# Shaping a nanobody against the strands and loop of an Archaeoglobi UPF0212 protein

The site on UPF0212 protein ENP88_05795, from Archaeoglobi, posed a mixed chemical problem. Hydrophobic side chains lay among charged ones, so a binder had to cover nonpolar surface without burying unpartnered charges. All structures, and every judgment that binding rose, fell or held, were computed rather than measured.

Target sequence: MPDYIVAVQVGWIVKKVKSVEDAIRIAIAEAGKKLSPDLSFVRINVGTLDCPKCGSTFKSAFLVSKTALVGLVLEMKVFNAQSKEHAERIAKREIGKRMPNIAIEVLDVKEI

Starting nanobody: EVQLVESGGGLVQAGGSLRLSCVASGIDFLSYNLAWYRQPPGNERDWVATIRYRKIYYADSVKGRFTVSRDNAKNTLYLQMNSLEPEDTATYYCWDRNNEIWGQGTLVTVSS

Predicted structure:
């Protein structure tokens, strides 16, 4: 009966952009297209980074010479999984099918 | 609606321990970007610790003495404070960074 939410991180490259804000918007849109239609329920956000010294945060997006690297967080509900580990495997497999050749890191899993 | 309620504060002698709780409601698990802050009497709020997903970051002044944990089933964030010193005397606040909501605070007094 347990349902889970799995958060994973992927790195997304956006070329020919002039601002971080545009890069984030494009990365979210492109990732959403890769997940559509079967995984359109997955929420997509830009990730954040923390300063370990002062607690400040900033978005995980970096622009160098019109090319940006955007850290995206994908939040996927997994219904009726046997365990947290099972939910993680399901999320990685389903997202990986739609995003081949992209490394997927599990950030967290929560039973709901 | 997002609500944060801290508890567990009190009077303790130097060298003692306390565990603070922050019960969160109205927050999705993966939007959980919570922090502990503290406000010493007559001073501004200082960052203590942040939890985002499975990652936890601490201010240098509390590393090794304070530990953050959470119970996802209870939507509760904990701050275990060991080896308390008089300079740890403050009102401790839980803060939801995503919704910019503060709790009401819980007073910790560490006597010599």
């Amino acid at each position: 009966m347990p349902d889970y939410i799995v958060a994973v991180q992927v790195g997304w490259i956006v070329k020919k952009v002039k601002s971080v804000e545009d890069a984030i918007r494009i990365a979210i849109a492109e990732a959403g297209k890769k997940l559509s239609p079967d995984l359109s329920f997955v929420r997509i956000n830009v990730g954040t980074l923390d300063c370990p010294k002062c607690g400040s945060t900033f978005k995980s997006a970096f622009l160098v010479s019109k090319t940006a690297l955007v850290g995206l967080v994908l939040e996927m509900k997994v219904f009726n999984a046997q365990s947290k580990e099972h939910a993680e495997r399901i999320a990685k497999r389903e997202i990986g099918k739609r995003m081949p050749n992209i490394a997927i890191e599990v950030l967290d899993v929560k039973e709901i | 609606e997002v609500q944060l309620v801290e508890s567990g504060g009190g009077l303790v002698q130097a060298g003692g321990s306390l565990r603070l709780s922050c019960v969160a409601s109205g927050i999705d698990f993966l939007s959980y970007n919570l922090a502990w802050y503290r406000q010493p009497p007559g001073n501004e709020r200082d960052w203590v610790a942040t939890i985002r997903y499975r990652k936890i970051y601490y201010a240098d002044s509390v590393k090794g003495r304070f530990t953050v944990s959470r119970d996802n089933a209870k939507n509760t964030l904990y701050l275990q404070m060991n080896s308390l010193e008089p300079e740890d005397t403050a009102t401790y606040y839980c803060w939801d960074r995503n919704n910019e909501i503060w709790g009401q605070g819980t007073l910790v007094t560490v006597s010599s």

Residues were numbered sequentially along each chain, not by an antibody scheme. Each mutant was compared with its parent, the best design up to that point.

## CDR2 and the flanking binder loops

The mutant with Y to F at position 53 and R to S at position 97 was predicted to bind better and was kept. In CDR2, F53 retained contact with target A7, L107 and D108 and added V73, suggesting that this largely nonpolar patch suited a ring without a hydroxyl. In CDR3, S97 gave up arginine's hydrogen bond to the target's G55 backbone. Neither replacement could be credited alone.

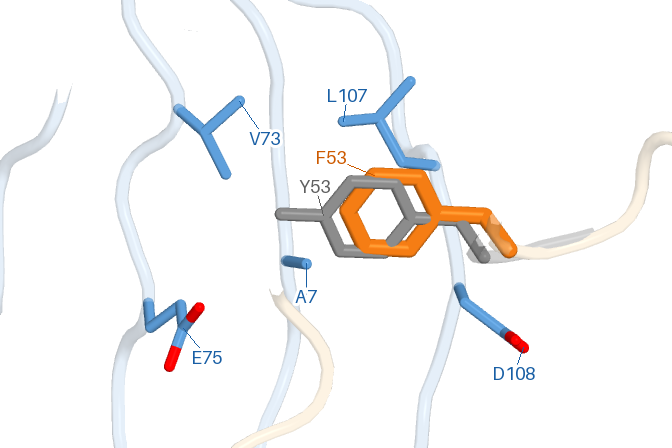
Y to F at position 53, with the old side chain gray, the new orange, and target A7, V73, E75, L107 and D108 blue. Throughout, dashed lines are the polar contacts of just the one model drawn; the text goes by what most predictions agree on, which may be fewer bonds.

The binder with R to L at position 52 fell far short of its parent in the prediction. R52 had lain against target T48 and formed a salt bridge with D50. Leucine could not pair with that charge, perhaps explaining why no reliable binding arrangement emerged.

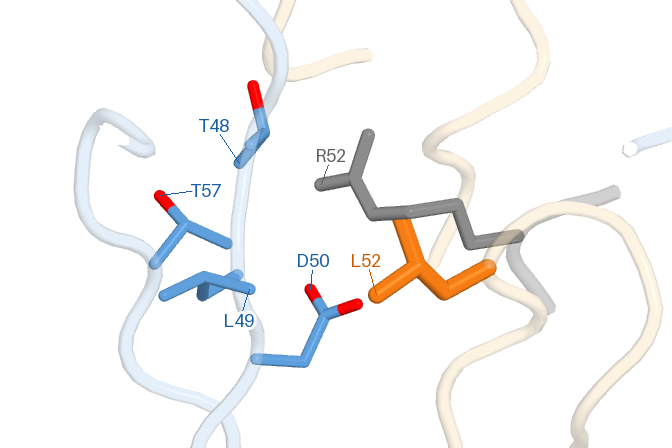
R to L at position 52, overlaid on the parent's pose near target T48 and D50.

With S to E at position 31 and Y to I at position 57, predicted binding improved, and both were carried forward. Position 31, in CDR1, lost its hydrogen bonds to target E75, while I57 only grazed target D50 and P52, where tyrosine had rested. Binder F29 gained contact with target A7 and K110, and binder L30 with target R43, so the benefit may have been indirect.

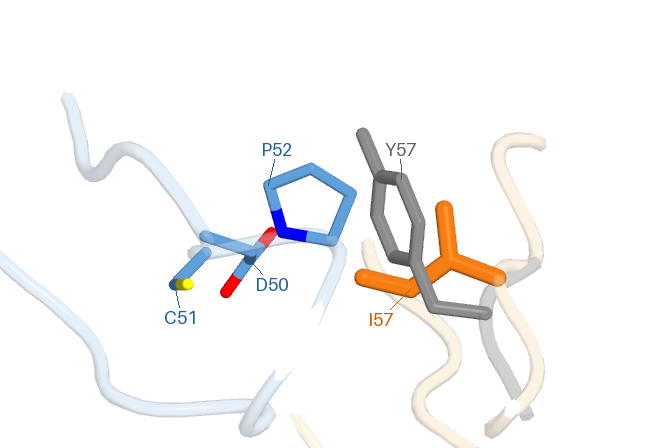
Y to I at position 57, beside target D50, C51 and P52.

The mutant with I to V at position 57 was predicted to bind worse and was dropped. The shorter valine settled on target P52, whereas isoleucine had brushed D50, C51 and P52. Binder N33 also gained a hydrogen bond to target T48, so the contacts did not readily explain the decline.

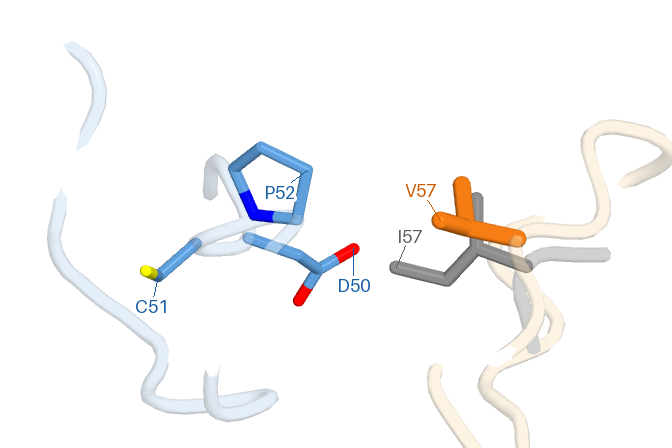
I to V at position 57, beside target D50, C51 and P52.

The binder with T to I at position 50 was computed to underperform its parent badly. This CDR2 threonine had lightly touched target D50 and G55, and the mutant could not be placed with confidence. A larger, nonpolar group may have fitted poorly beside the carboxylate.

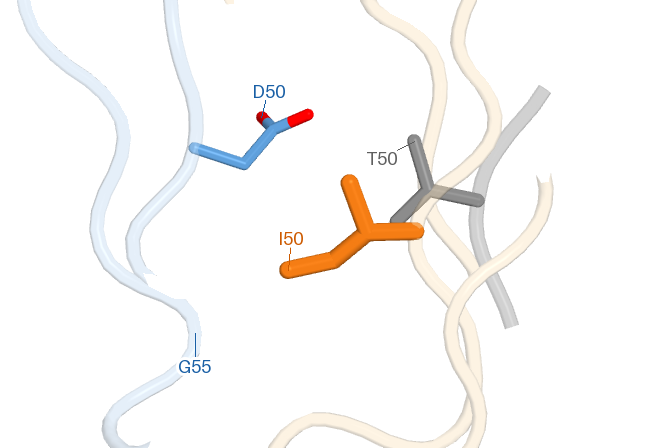
T to I at position 50, near target D50 and G55.

## CDR1 and CDR3

With L to V at position 30, predicted binding was essentially unchanged, and the parent was retained. Leucine had touched target R43, V73 and E75, whereas valine reached only E75. Those additional contacts apparently mattered little in this parent.

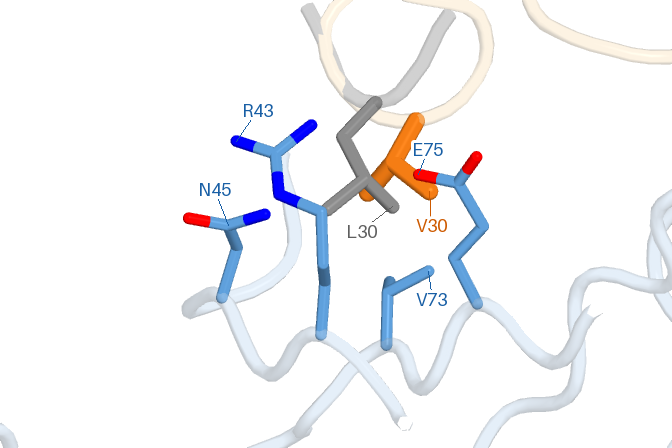
L to V at position 30, among target R43, N45, V73 and E75.

The mutant with N to S at position 33 was predicted to bind far better and became the parent. Asparagine had only skimmed target D50, and serine made no lasting contact. However, binder L30 now met target N45, and binder E31 formed a hydrogen bond with it. The smaller residue may have let CDR1 settle against that strand.

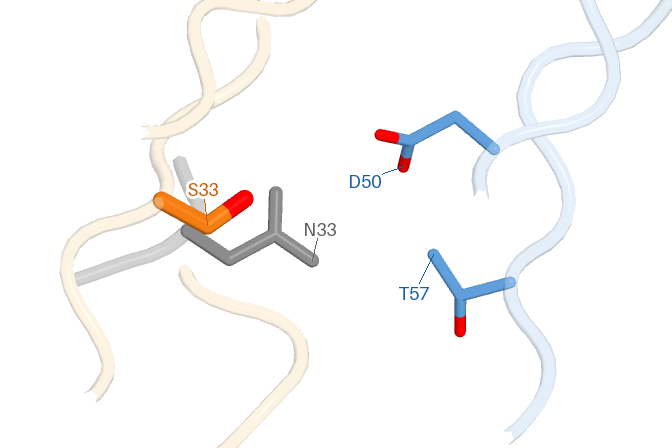
N to S at position 33, near target D50 and T57.

The binder with E to K at position 100 was predicted to outbind its parent and replaced it. Neither side chain at this CDR3 position touched the target consistently, so contacts did not explain the gain. A longer-range effect of the charge reversal was possible.

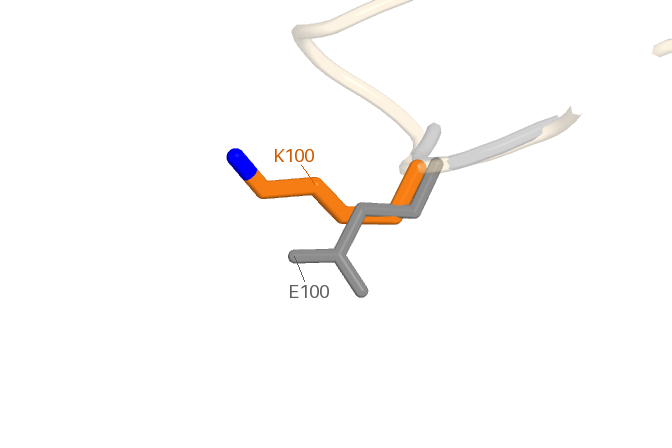
E to K at position 100, with no target residue near enough to draw.

## CDR1 and CDR2 across the target's strands

With F to Y at position 53 and I to H at position 57, modelled binding deteriorated. Restoring the hydroxyl at 53 again left target V73 untouched, while H57 rested on target P52 instead of D50, where isoleucine had by then settled. Either change could have been responsible.

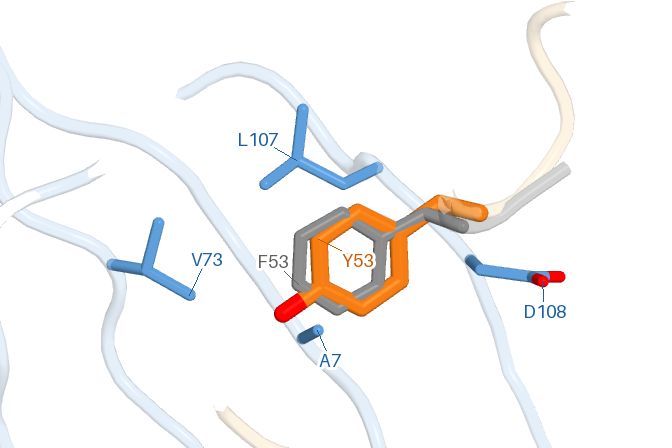
F to Y at position 53, among target A7, V73, L107 and D108.

The mutant with L to I at position 30 and F to L at position 53 was predicted to bind far worse and was discarded. I30 lost target R43 and N45, L53 lost target A7 and V73, and binder F29 also left A7. Thinner coverage of the strands was a plausible cause, though the two effects could not be separated.

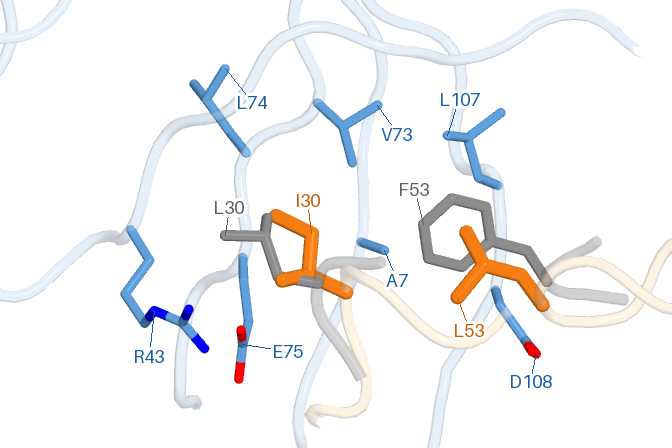
L to I at position 30 and F to L at position 53, near target A7, R43, V73, E75 and L107.

The binder with E to G at position 31 trailed its parent by a wide predicted margin. Glycine only brushed target E75, the hydrogen bond to target N45 disappeared, and binder L30 lost N45 too. Glycine's flexibility may also have loosened the loop.

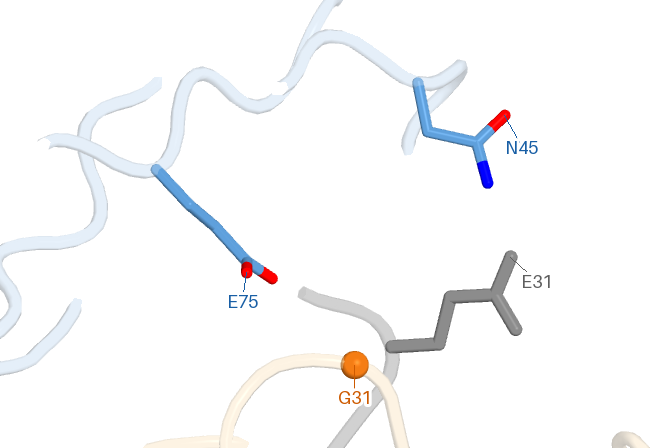
E to G at position 31, near target N45 and E75.

With L to F at position 30, computed binding fell sharply. Leucine had lain against target R43, N45 and V73, with a backbone hydrogen bond to E75. Phenylalanine instead occupied target I5, A7 and D108 through K110, the surface used by binder F29, while binder D28 switched its salt bridge from target R43 to K110. The ring seemed too bulky for leucine's place.

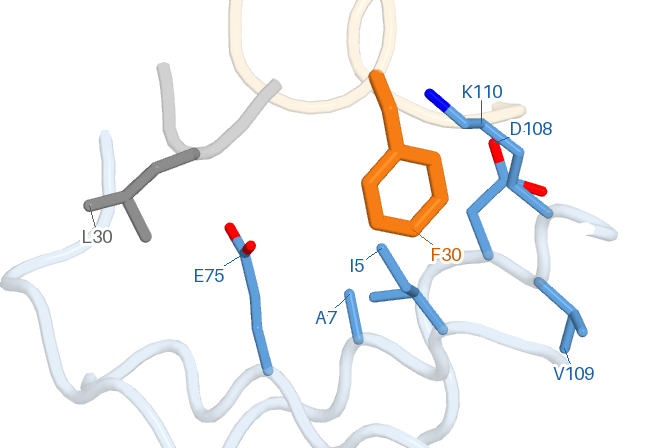
L to F at position 30, with the parent overlaid on the new pose near target I5, A7 and K110.

The mutant with L to Q at position 30 was predicted to bind far worse and was set aside. No dependable pose was found. A polar amide probably substituted poorly for leucine's hydrocarbon against target V73.

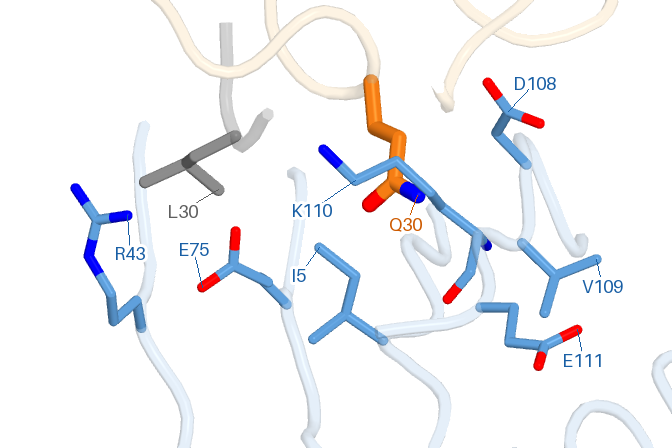
L to Q at position 30, overlaid on the parent's pose near target I5, R43, E75 and K110.

## Around target D50 and R43

The binder with I to V at position 57, now made in the newer parent, again underperformed in the prediction. Valine traded target D50 for P52, binder R52 lost its packing against D50, and framework D60 lost its salt bridge with target K53. Isoleucine's extra carbon may have helped seat this region.

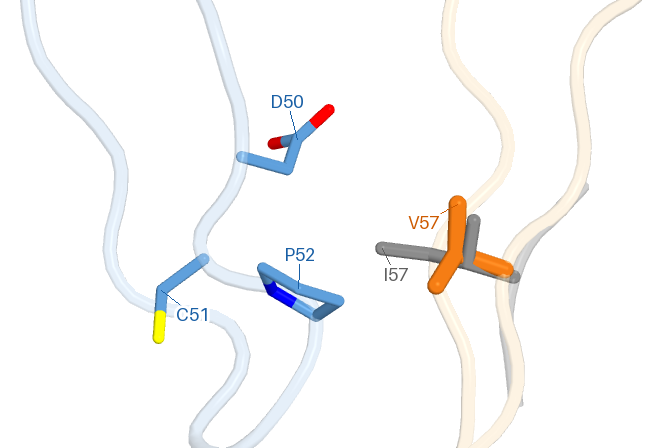
I to V at position 57, shown with target D50, C51 and P52.

With E to S at position 31 and R to Y at position 52, predicted binding deteriorated greatly. Serine lost the hydrogen bond to target N45, and tyrosine replaced the salt bridge to target D50 with glancing contacts, including T48 and V73. Both losses echoed earlier single replacements, and a new salt bridge between binder K55 and target E105 evidently did not compensate.

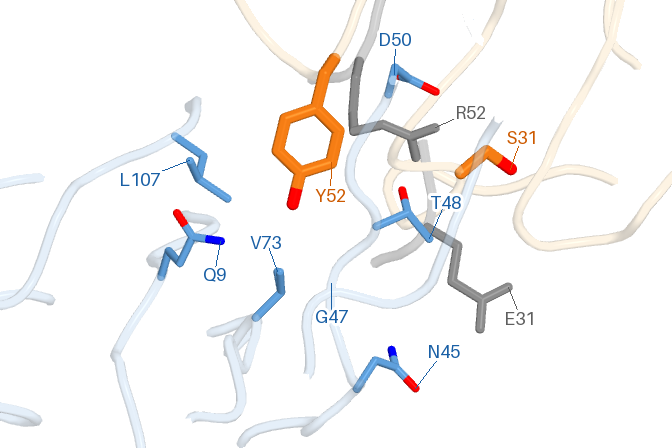
E to S at position 31 and R to Y at position 52, near target N45, T48, D50 and V73.

The mutant with D to E at position 28 and F to Y at position 29 was predicted to bind far worse and was dropped. E28 lost the salt bridge with target R43. Y29 moved onto R43, abandoning phenylalanine's broad footprint around target I5, A7 and V109, while binder L30 shifted to target I5 and K110. Together, two conservative replacements appeared to have displaced CDR1.

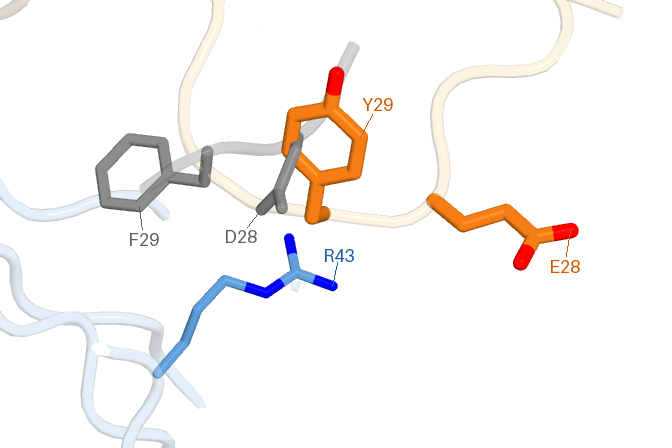
D to E at position 28 and F to Y at position 29, with the parent overlaid on the new pose near target R43.

## The interface as a whole

The best design carried E31, S33, F53, I57, S97 and K100. It was predicted to bind far better than the start, and its interface was modelled with confidence.

Final nanobody: EVQLVESGGGLVQAGGSLRLSCVASGIDFLEYSLAWYRQPPGNERDWVATIRFRKIIYADSVKGRFTVSRDNAKNTLYLQMNSLEPEDTATYYCWDSNNKIWGQGTLVTVSS

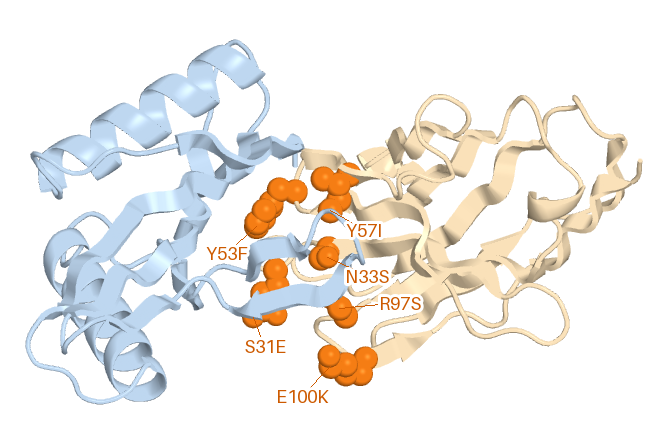
The final complex, with the target pale blue, the binder pale orange and side chains differing from the start as orange spheres.

The predictions favored nonpolar binder residues across the target's strands: phenylalanine at 29 and 53, though both were tested only in paired replacements, and leucine at 30, where valine was tolerated in an earlier parent. Around these they favored polar partners, with binder R52 on target D50, E31 on target N45 and, less certainly, D28 on target R43. Binder W47 covered the target's P52 to G55 loop, and binder R54, D60 and R70 paired with target E88, K53 and D108, respectively, but these were never varied.

At the margins, the models preferred a small serine at 33, isoleucine over valine at 57 and lysine over glutamate at 100. They disfavored phenylalanine or glutamine at 30, glycine at 31, isoleucine at 50 and removal of the positive charge at 52.